Designing a nanobody against a polymerase nucleotidyl transferase domain protein

The target is the polymerase nucleotidyl transferase domain-containing protein of Candidatus Acetothermia bacterium, possibly just one domain of it.

Target sequence: MKLLPEEKDWLDSFIGGIRRSFPGALERVMVFGSKARDDANHDSDLDVLVVLRGNEELKSRIRLLGYDLALGKDVVPSIVVYTVQEIEQRREHRSAFVEAVEREGVVVS

Starting nanobody, numbered sequentially along the chain: QVQLVESGGGLVQAGGSLRLSCAASGFPNDNYFVAWYRQAPGKEREWVAAILFSDGFSKYADSVKGRFTISRDNAKNTVYLQMNSLKPEDTAVYYCYVIYGRQYWGQGTQVTVSA

Predicted structure:
Amino acid sequence: MKLLPEEKDWLDSFIGGIRRSFPGALERVMVFGSKARDDANHDSDLDVLVVLRGNEELKSRIRLLGYDLALGKDVVPSIVVYTVQEIEQRREHRSAFVEAVEREGVVVS
Amino acid sequence: QVQLVESGGGLVQAGGSLRLSCAASGFPNDNYFVAWYRQAPGKEREWVAAILFSDGFSKYADSVKGRFTISRDNAKNTVYLQMNSLKPEDTAVYYCYVIYGRQYWGQGTQVTVSA
């Protein structure tokens, strides 16, 4: 997986921002989609899954943080946030999204 | 084709109100982020308020909390910024900003608050 310089800068800032603002909340961060498959074109979104240990109330705050950090950068994030429990439930029900992320996704935190 | 149409700016006296609109079209679903930014003459562009269109979760800059309200109308694909108790320091060009597949900026609408 190879990210553009501004994508990597955004991703590092995003992960760091989550850890500073919500200590202990982050289980993992994954990149998925075309960037993870190495078939992205230059205009592809940066698809990111954030997995939280449990606090569902943080989902919207985390998405807002990530989108705000994209201001003025040449990055187009697409942010999905689930709890560990939601990932487990969706896996049990054969979610196409979760199966694809687990097959093709790259853990980056 | 994505289009952002801003409206509602103008001249108002201090203490007055204005309502800005950002009508968004061309998005295939409601999973997008919308924010208002503003830029006063000689200053850097600053964030004012933001909303996740899908669920209405919103956040405000400290300088506008309690005075400004961001909201959405799902049927019209429109985001509003209700600006109450306006102050001269609110004078700026206000920009609608959207993230969905790309970053989109509106053309800006001027808000001028006279003393």
């Amino acid at each position: 997986m190879k990210l553009l310089p501004e994508e990597k800068d955004w991703l590092d800032s995003f992960i760091g921002g989550i850890r500073r603002s919500f200590p202990g909340a982050l289980e993992r961060v994954m990149v998925f989609g075309s960037k993870a498959r190495d078939d992205a074109n230059h205009d592809s979104d940066l698809d990111v899954l954030v997995v939280l240990r449990g606090n569902e109330e943080l989902k919207s705050r985390i998405r807002l943080l990530g989108y705000d950090l994209a201001l003025g950068k040449d990055v187009v994030p697409s942010i999905v946030v689930y709890t560990v429990q939601e990932i487990e439930q969706r896996r049990e029900h054969r979610s196409a999204f979760v199966e694809a992320v687990e097959r093709e996704g790259v853990v980056v935190s | 084709q994505v289009q952002l149409v801003e409206s509602g700016g103008g001249l108002v006296q201090a203490g007055g109100s204005l309502r800005l609109s950002c009508a968004a079209s061309g998005f295939p679903n409601d999973n997008y982020f919308v924010a208002w930014y503003r830029q006063a003459p000689g200053k850097e562009r600053e964030w004012v308020a933001a909303i996740l269109f899908s669920d209405g979760f919103s956040k405000y800059a400290d300088s506008v909390k309690g005075r400004f309200t961001i909201s959405r109308d799902n049927a019209k694909n429109t985001v509003y910024l209700q600006m109450n108790s306006l102050k001269p320091e609110d004078t700026a060009v206000y920009y609608c900003y959207v993230i969905y597949g790309r970053q989109y900026w509106g053309q800006g609408t001027q808000v001028t608050v006279s003393a």

All structures and binding effects described here come from computed models of the complex, not from measurements.

Q: The starting nanobody, our first template, has no reliable placement on the target, so its CDR2 residue A50 has no known partners. Where does the A50F variant stand in predicted binding?

A: Behind the template. The position of the binder remains uncertain with the larger ring, so no contacts can explain the decline.

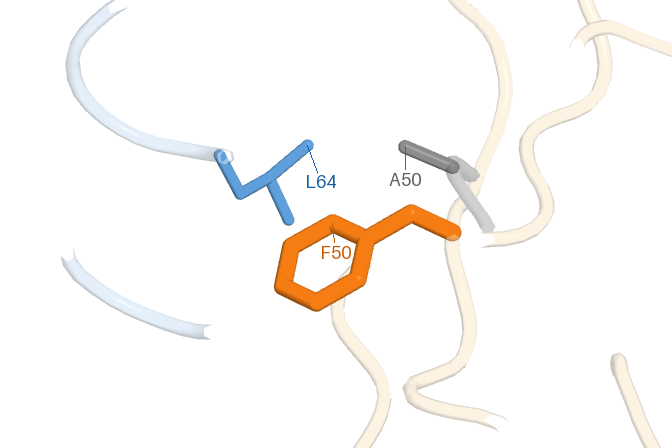
A50F near target L64, with the old side chain in gray, the new one in orange and the target in blue. These views use one predicted model apiece and draw its polar contacts as dashes; a bond that most other predictions lack is treated as absent in the text.

Q: Binder Q103, in CDR3, likewise has no assignable contacts. Does Q103R strengthen or weaken the modelled complex?

A: It strengthens it, and a definite binding mode appears. R103 forms a salt bridge with target D74 and rests against target V76. A long, positive side chain probably anchors CDR3 to this acidic spot on the target's loop. This variant becomes the template.

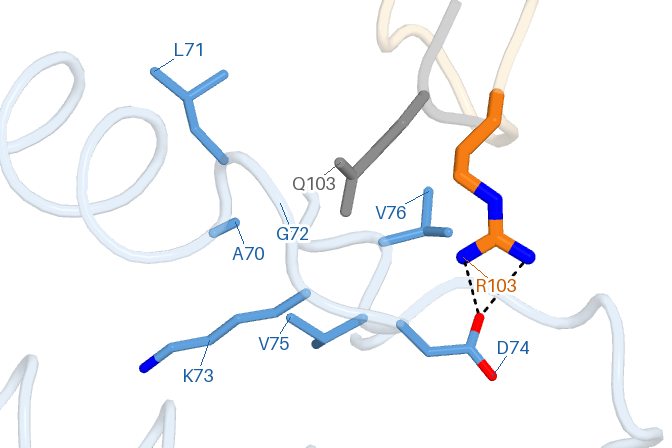
Q103R beside the target stretch from A70 to V76.

Q: Binder F33, in CDR1, lies against target L64, Y67 and L71. Binder L52, in CDR2, meets target S60, L64 and Y67, while R103 holds the loop. Is binding predicted to be better with F33L+L52F+R103L?

A: No, much worse, and the model can no longer place the binder. Removing the charge that first settled the complex is a plausible cause, but two contacts with the target's helix change too, so the blame cannot be assigned.

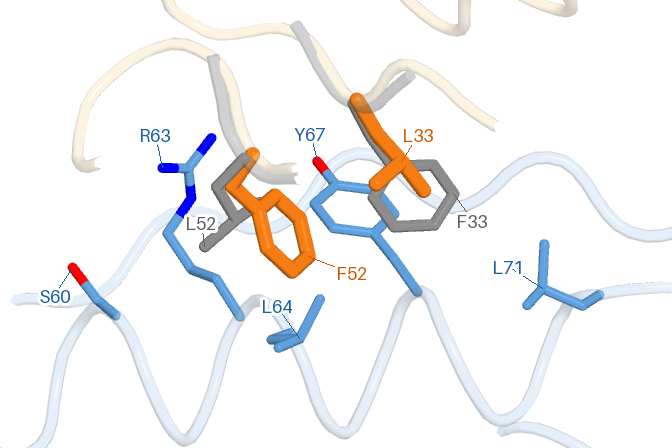
L52F and F33L laid onto the earlier pose, with target S60, R63, L64, Y67 and L71.

Q: Binder Y32, in CDR1, has no consistent partner. In CDR3, I99 touches target Y67 and G101 just grazes target D45 and V76. How is predicted binding affected by Y32R+I99M+G101K?

A: Positively. M99 keeps target Y67 and adds A70, V76 and P77, while K101 forms a salt bridge with target D45. R32 finds no lasting partner. Elsewhere, binder F57 gains target S60 and binder K59 gains target L64. The flexible methionine seems to fill a hydrophobic patch and the lysine to complement an acidic loop, though their shares cannot be separated. All three substitutions enter the template.

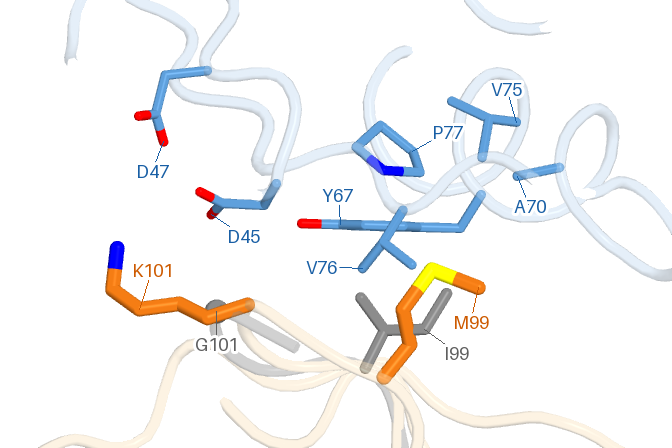
I99M and G101K with target D45, Y67, A70, V76 and P77.

Q: Binder K59, in CDR2, touches target L64 and makes a salt bridge with target D68. Binder R102, in CDR3, only brushes target V76. Should K59T+R102Q be considered a downgrade in predicted binding?

A: No, essentially a lateral move, and the template stays. T59 retains target L64 but loses D68, and Q102 is as peripheral as the arginine was. The salt bridge apparently adds little, as is common for ion pairs exposed to water.

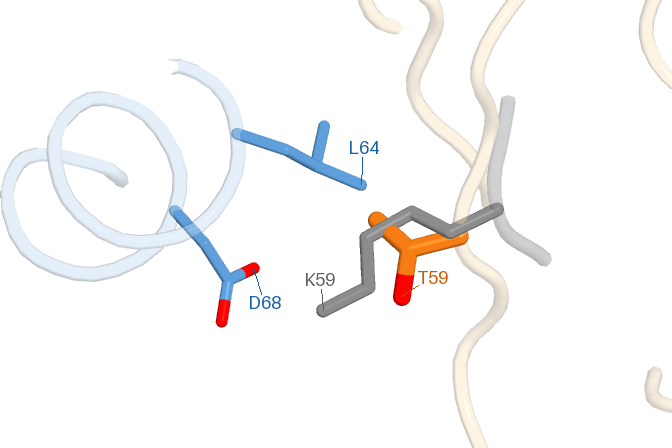
K59T next to target L64 and D68.

Q: Binder R103 now hydrogen-bonds to the backbone of target K73, besides pairing with D74 and leaning on V76. If only predicted improvements are worth keeping, does R103A qualify?

A: It doesn't; binding goes down. Alanine retains just a faint contact with target V76. This lone substitution shows that the arginine side chain matters in the model, most likely through its polar bonds to the loop.

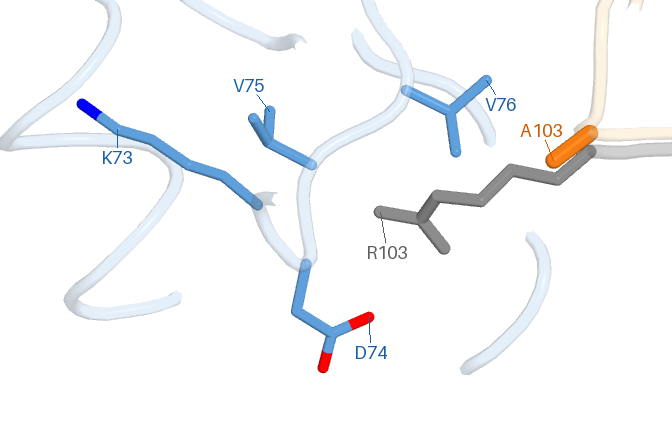
R103A with target K73, D74, V75 and V76.

Q: Binder N31, in CDR1, does not consistently reach the target. Where does N31V stand relative to the template in modelled binding?

A: Behind it. Valine makes no regular contact either, so the interface offers no explanation. A branched residue might alter the shape of CDR1, but that is conjecture.

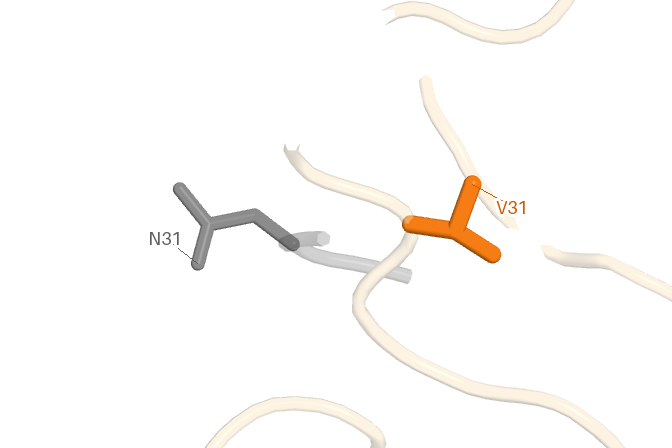
N31V, with the old binder laid onto the new pose and no target residue close enough to draw.

Q: Binder F33 spans target L64, Y67 and L71, and binder R102 skims target V76. Does F33L+R102K strengthen or weaken the predicted complex?

A: It weakens it. L33 keeps target Y67 and L71 but loses L64, and binder M99 slips off target V76. K102 remains marginal. Thinner hydrophobic coverage may contribute, although neither substitution is tested alone.

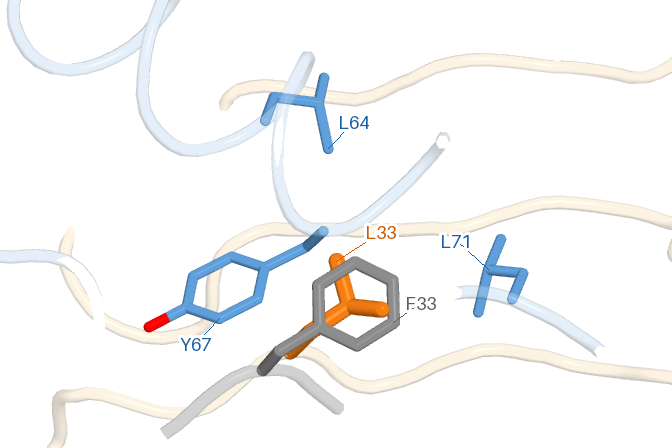
F33L against target L64, Y67 and L71.

Q: The template still has F33 on those three target residues, and R103 on target K73, D74 and V76. Is the binder expected to bind better with F33L+R103H?

A: No, about the same, so the template is unchanged. L33 again loses target L64. H103 gives up the salt bridge but hydrogen-bonds to the backbone of target K73 and V75 and still touches V76. Binder R102 picks up a salt bridge with target D43, and binder M99 trades target V76 for L71. These gains may offset the losses, which suggests that backbone hydrogen bonds from position 103 can serve without the D74 pairing.

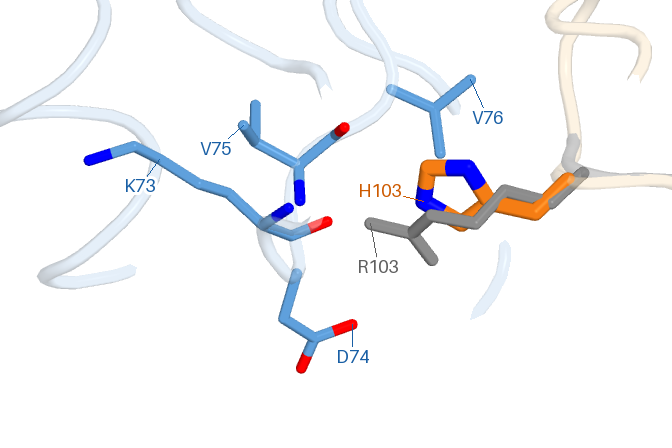
R103H beside target K73, D74, V75 and V76.

Q: Binder K59 contacts target L64 and D68, and binder R103 grips the loop around target D74. How is computed binding affected by K59I+R103M?

A: Negatively, and by a wide margin, leaving no dependable binding mode. Both salt bridges are removed. Since losing the one at binder position 59 was tolerated earlier, suspicion falls more on M103, whose side chain cannot donate hydrogen bonds, though isoleucine may play a part.

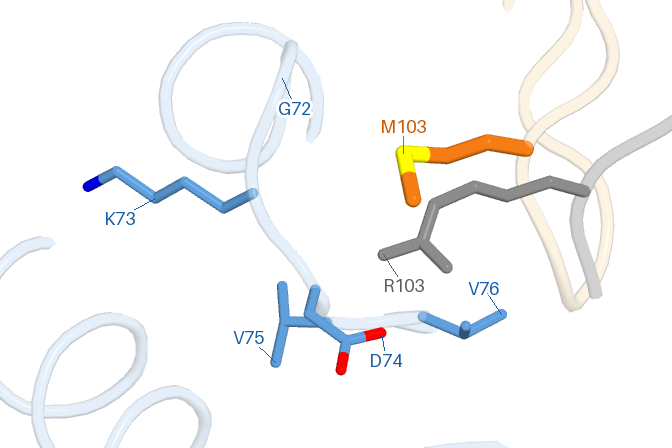
R103M with the target loop from G72 to V76.

Q: Binder K101 pairs with target D45, and binder R103 with target D74. Is K101G+R103E a predicted downgrade from the template?

A: Yes, a severe one, and the binder's placement becomes uncertain. Glycine at 101 was compatible with a defined complex before, so the charge reversal is the likelier culprit. Glutamate would face an aspartate and backbone carbonyls, both poor partners for a negative charge.

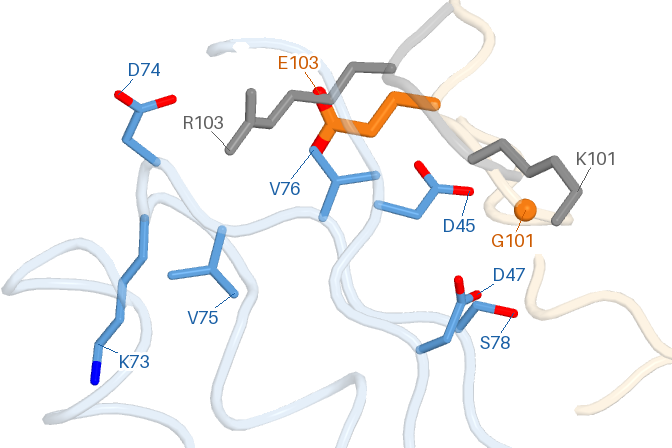
R103E and K101G near target D45, D47 and K73 to V76.

Q: Binder F33 covers target L64, Y67 and L71, while S54, in CDR2, lightly touches target R63. Does F33A+S54K qualify as a predicted improvement?

A: It doesn't; binding drops sharply and no trustworthy arrangement remains. Alanine would leave a gap over the hydrophobic face of the helix, and lysine would put a positive charge near target R63. Either could be responsible.

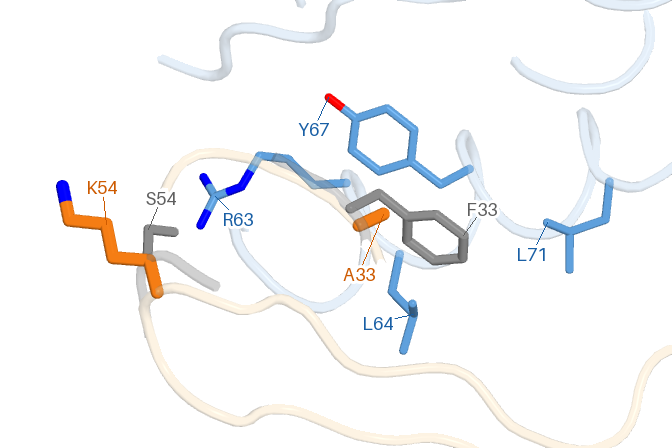
F33A and S54K with target R63, L64, Y67 and L71.

Q: Binder N29, in CDR1, has no stable contact, and binder F57, in CDR2, rests on target S60, R61 and L64. Where does N29D+F57E stand in predicted binding?

A: Ahead of the template, which it replaces. D29 still has no partner, and binder E57 keeps target S60 and L64 while losing R61. The contacts do not account for the gain, although extra negative charge may suit a stretch of helix carrying target R61 and R63.

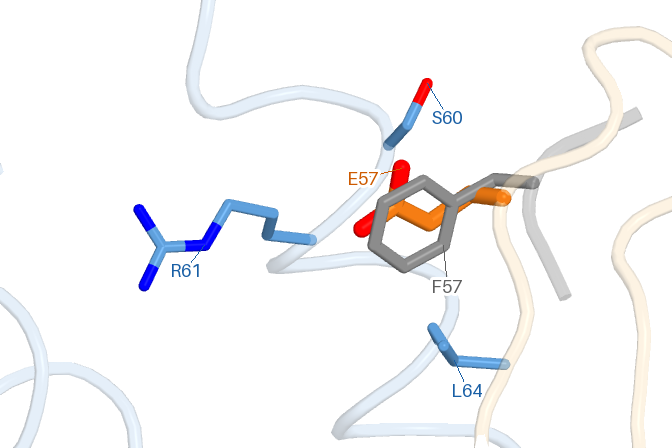
F57E beside target S60, R61 and L64.

Q: Binder F33 remains on target L64, Y67 and L71, and S58, in CDR2, grazes target L64. Does F33W+S58K strengthen or weaken the modelled complex?

A: It weakens it greatly, and the model cannot settle on an orientation. Tryptophan may be too bulky for the site, or the lysine may be unwelcome near the helix's arginines. This pair cannot distinguish the two.

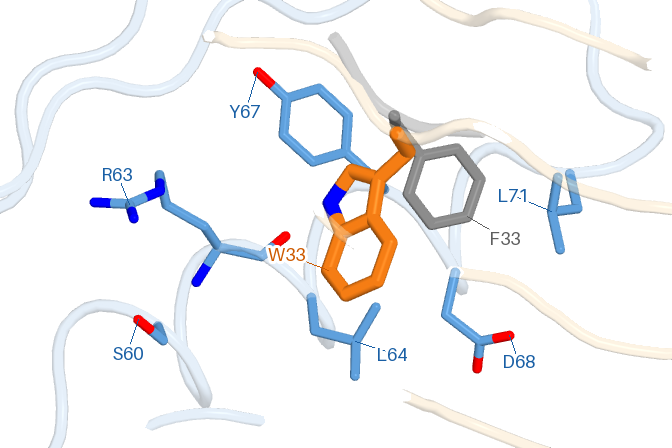
F33W laid onto the earlier pose, with target S60, R63, L64, Y67, D68 and L71.

Q: Binder A35, in CDR1, makes no sustained contact, and binder K59 forms its salt bridge with target D68. Is predicted binding better with A35I+K59T?

A: Yes, far better, and the binder shifts on the target. I35 reaches target L64, and T59 sits against target S60, R61 and L64. Binder F33 gains target S60 and R63, and framework Y37 of the binder hydrogen-bonds to target D68. In exchange, binder F33 and W47 leave target L71, and binder L52 leaves target S60.

K59T was part of a neutral pair earlier, which hints that I35 drives the gain by adding hydrophobic bulk against target L64. The template has changed since then, however, and the two substitutions may cooperate. Both are carried forward.

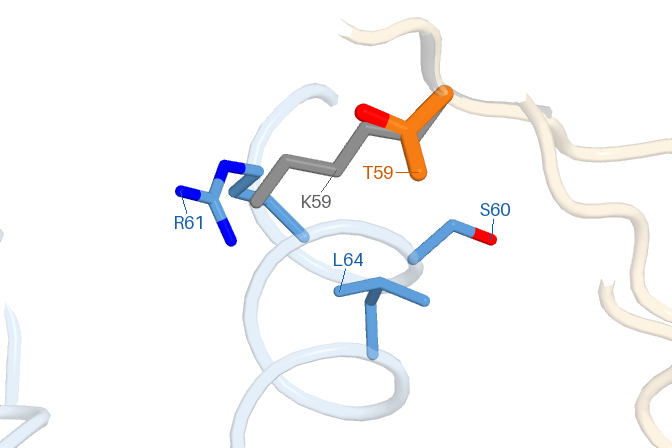
K59T with target S60, R61 and L64, the old binder laid onto the new pose.

Q: In the shifted complex, binder F33 touches target S60, R63, L64 and Y67. Binder E57 makes several hydrogen bonds with target S60 and a salt bridge with R63, and binder T59 lies on target S60, R61 and L64. How is predicted binding affected by F33L+E57V+T59D?

A: Very negatively, and no clear binding mode survives. Valine cannot reproduce the glutamate's side-chain bonds, aspartate brings a charge up to target L64, and leucine offers less surface than the ring. Any of these may contribute.

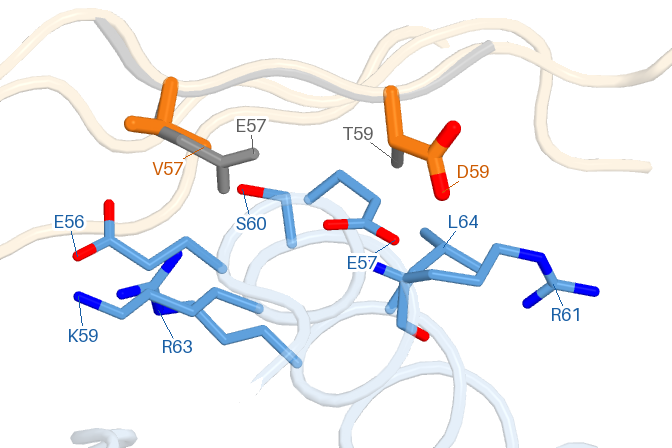
E57V and T59D laid onto the earlier pose, with target S60, R61, R63 and L64 among the residues drawn.

Q: Binder L52 now contacts target R63, and binder R102 skims target V76. Binder R103 hydrogen-bonds to the backbone of target A70, K73 and V75. Should L52M+R102K+R103V be counted as a predicted downgrade?

A: Yes, a downgrade. M52 and K102 keep their predecessors' contacts, but V103 exchanges the hydrogen bonds for a nonpolar contact with target L71. Binder M99 also loses target V76 and P77, and binder T59 loses target L64. Release of the loop is the most likely cause, in keeping with R103A.

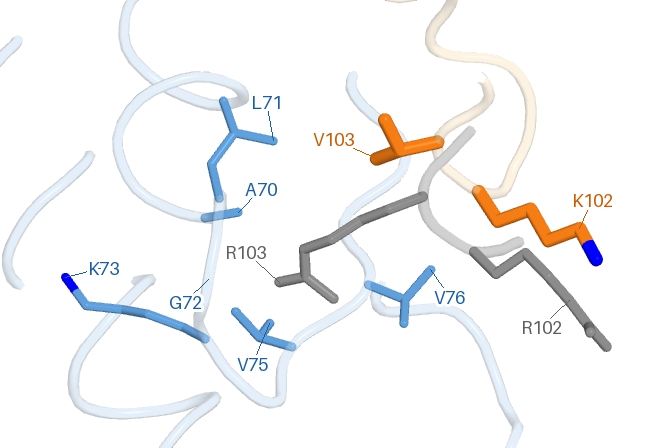
R103V and R102K with target A70, L71, G72, K73, V75 and V76.

Q: Binder Y97, in CDR3, rests on target L71, while binder K101 now only brushes target D45 and V76. Does Y97K+K101E qualify as a gain in predicted binding?

A: It doesn't; binding falls steeply and the placement becomes unreliable. Lysine would replace an aromatic ring on a leucine, and glutamate would sit near target D45. Both look unfavorable, but their effects are not separated.

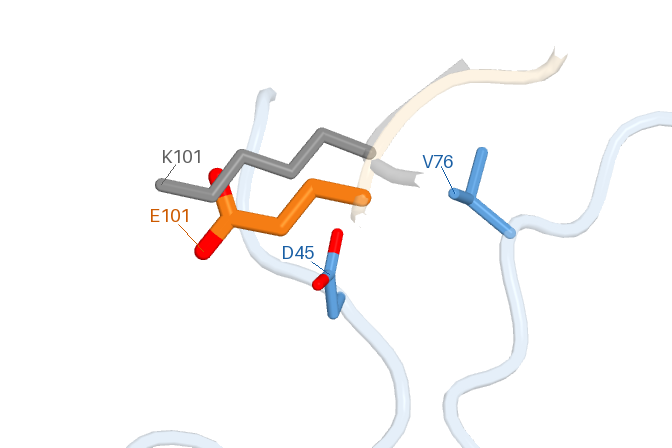
K101E laid onto the earlier pose, with target D45 and V76.

The best design overall carries N29D+Y32R+A35I+F57E+K59T+I99M+G101K+Q103R. It has a confidently modelled interface and is predicted to bind far better than the start.

Final sequence: QVQLVESGGGLVQAGGSLRLSCAASGFPDDNRFVIWYRQAPGKEREWVAAILFSDGESTYADSVKGRFTISRDNAKNTVYLQMNSLKPEDTAVYYCYVMYKRRYWGQGTQVTVSA

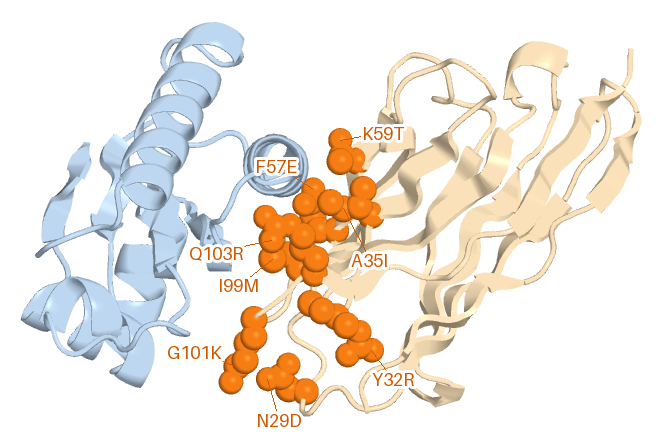
The whole final complex, with the target in pale blue, the binder in pale orange and the side chains that differ from the start as orange spheres.

For this target, the predictions favor hydrophobic cover along the helix bearing L64, Y67 and L71. Binder F33, I35 and W47 gather around target L64, binder Y97 and W105 cover target L71, and the flexible binder M99 spans target Y67, V76 and P77. Phenylalanine looks the safest choice at binder position 33, since no variant with leucine, alanine or tryptophan there improves on its template.

Around that core, the models favor matched polar groups. Binder position 103 is best served by arginine, or perhaps histidine, donating hydrogen bonds to the backbone around target K73 and V75. A glutamate at binder 57 suits target S60 and R63, a compact threonine fits at binder 59, and binder Y37 supplies a hydrogen bond to target D68.

The predictions argue against nonpolar or acidic residues at binder 103. More tentatively, because these substitutions come in combinations, they also argue against acid near target D45, added lysines facing the helix around target R63, and charge in place of the ring at binder 97.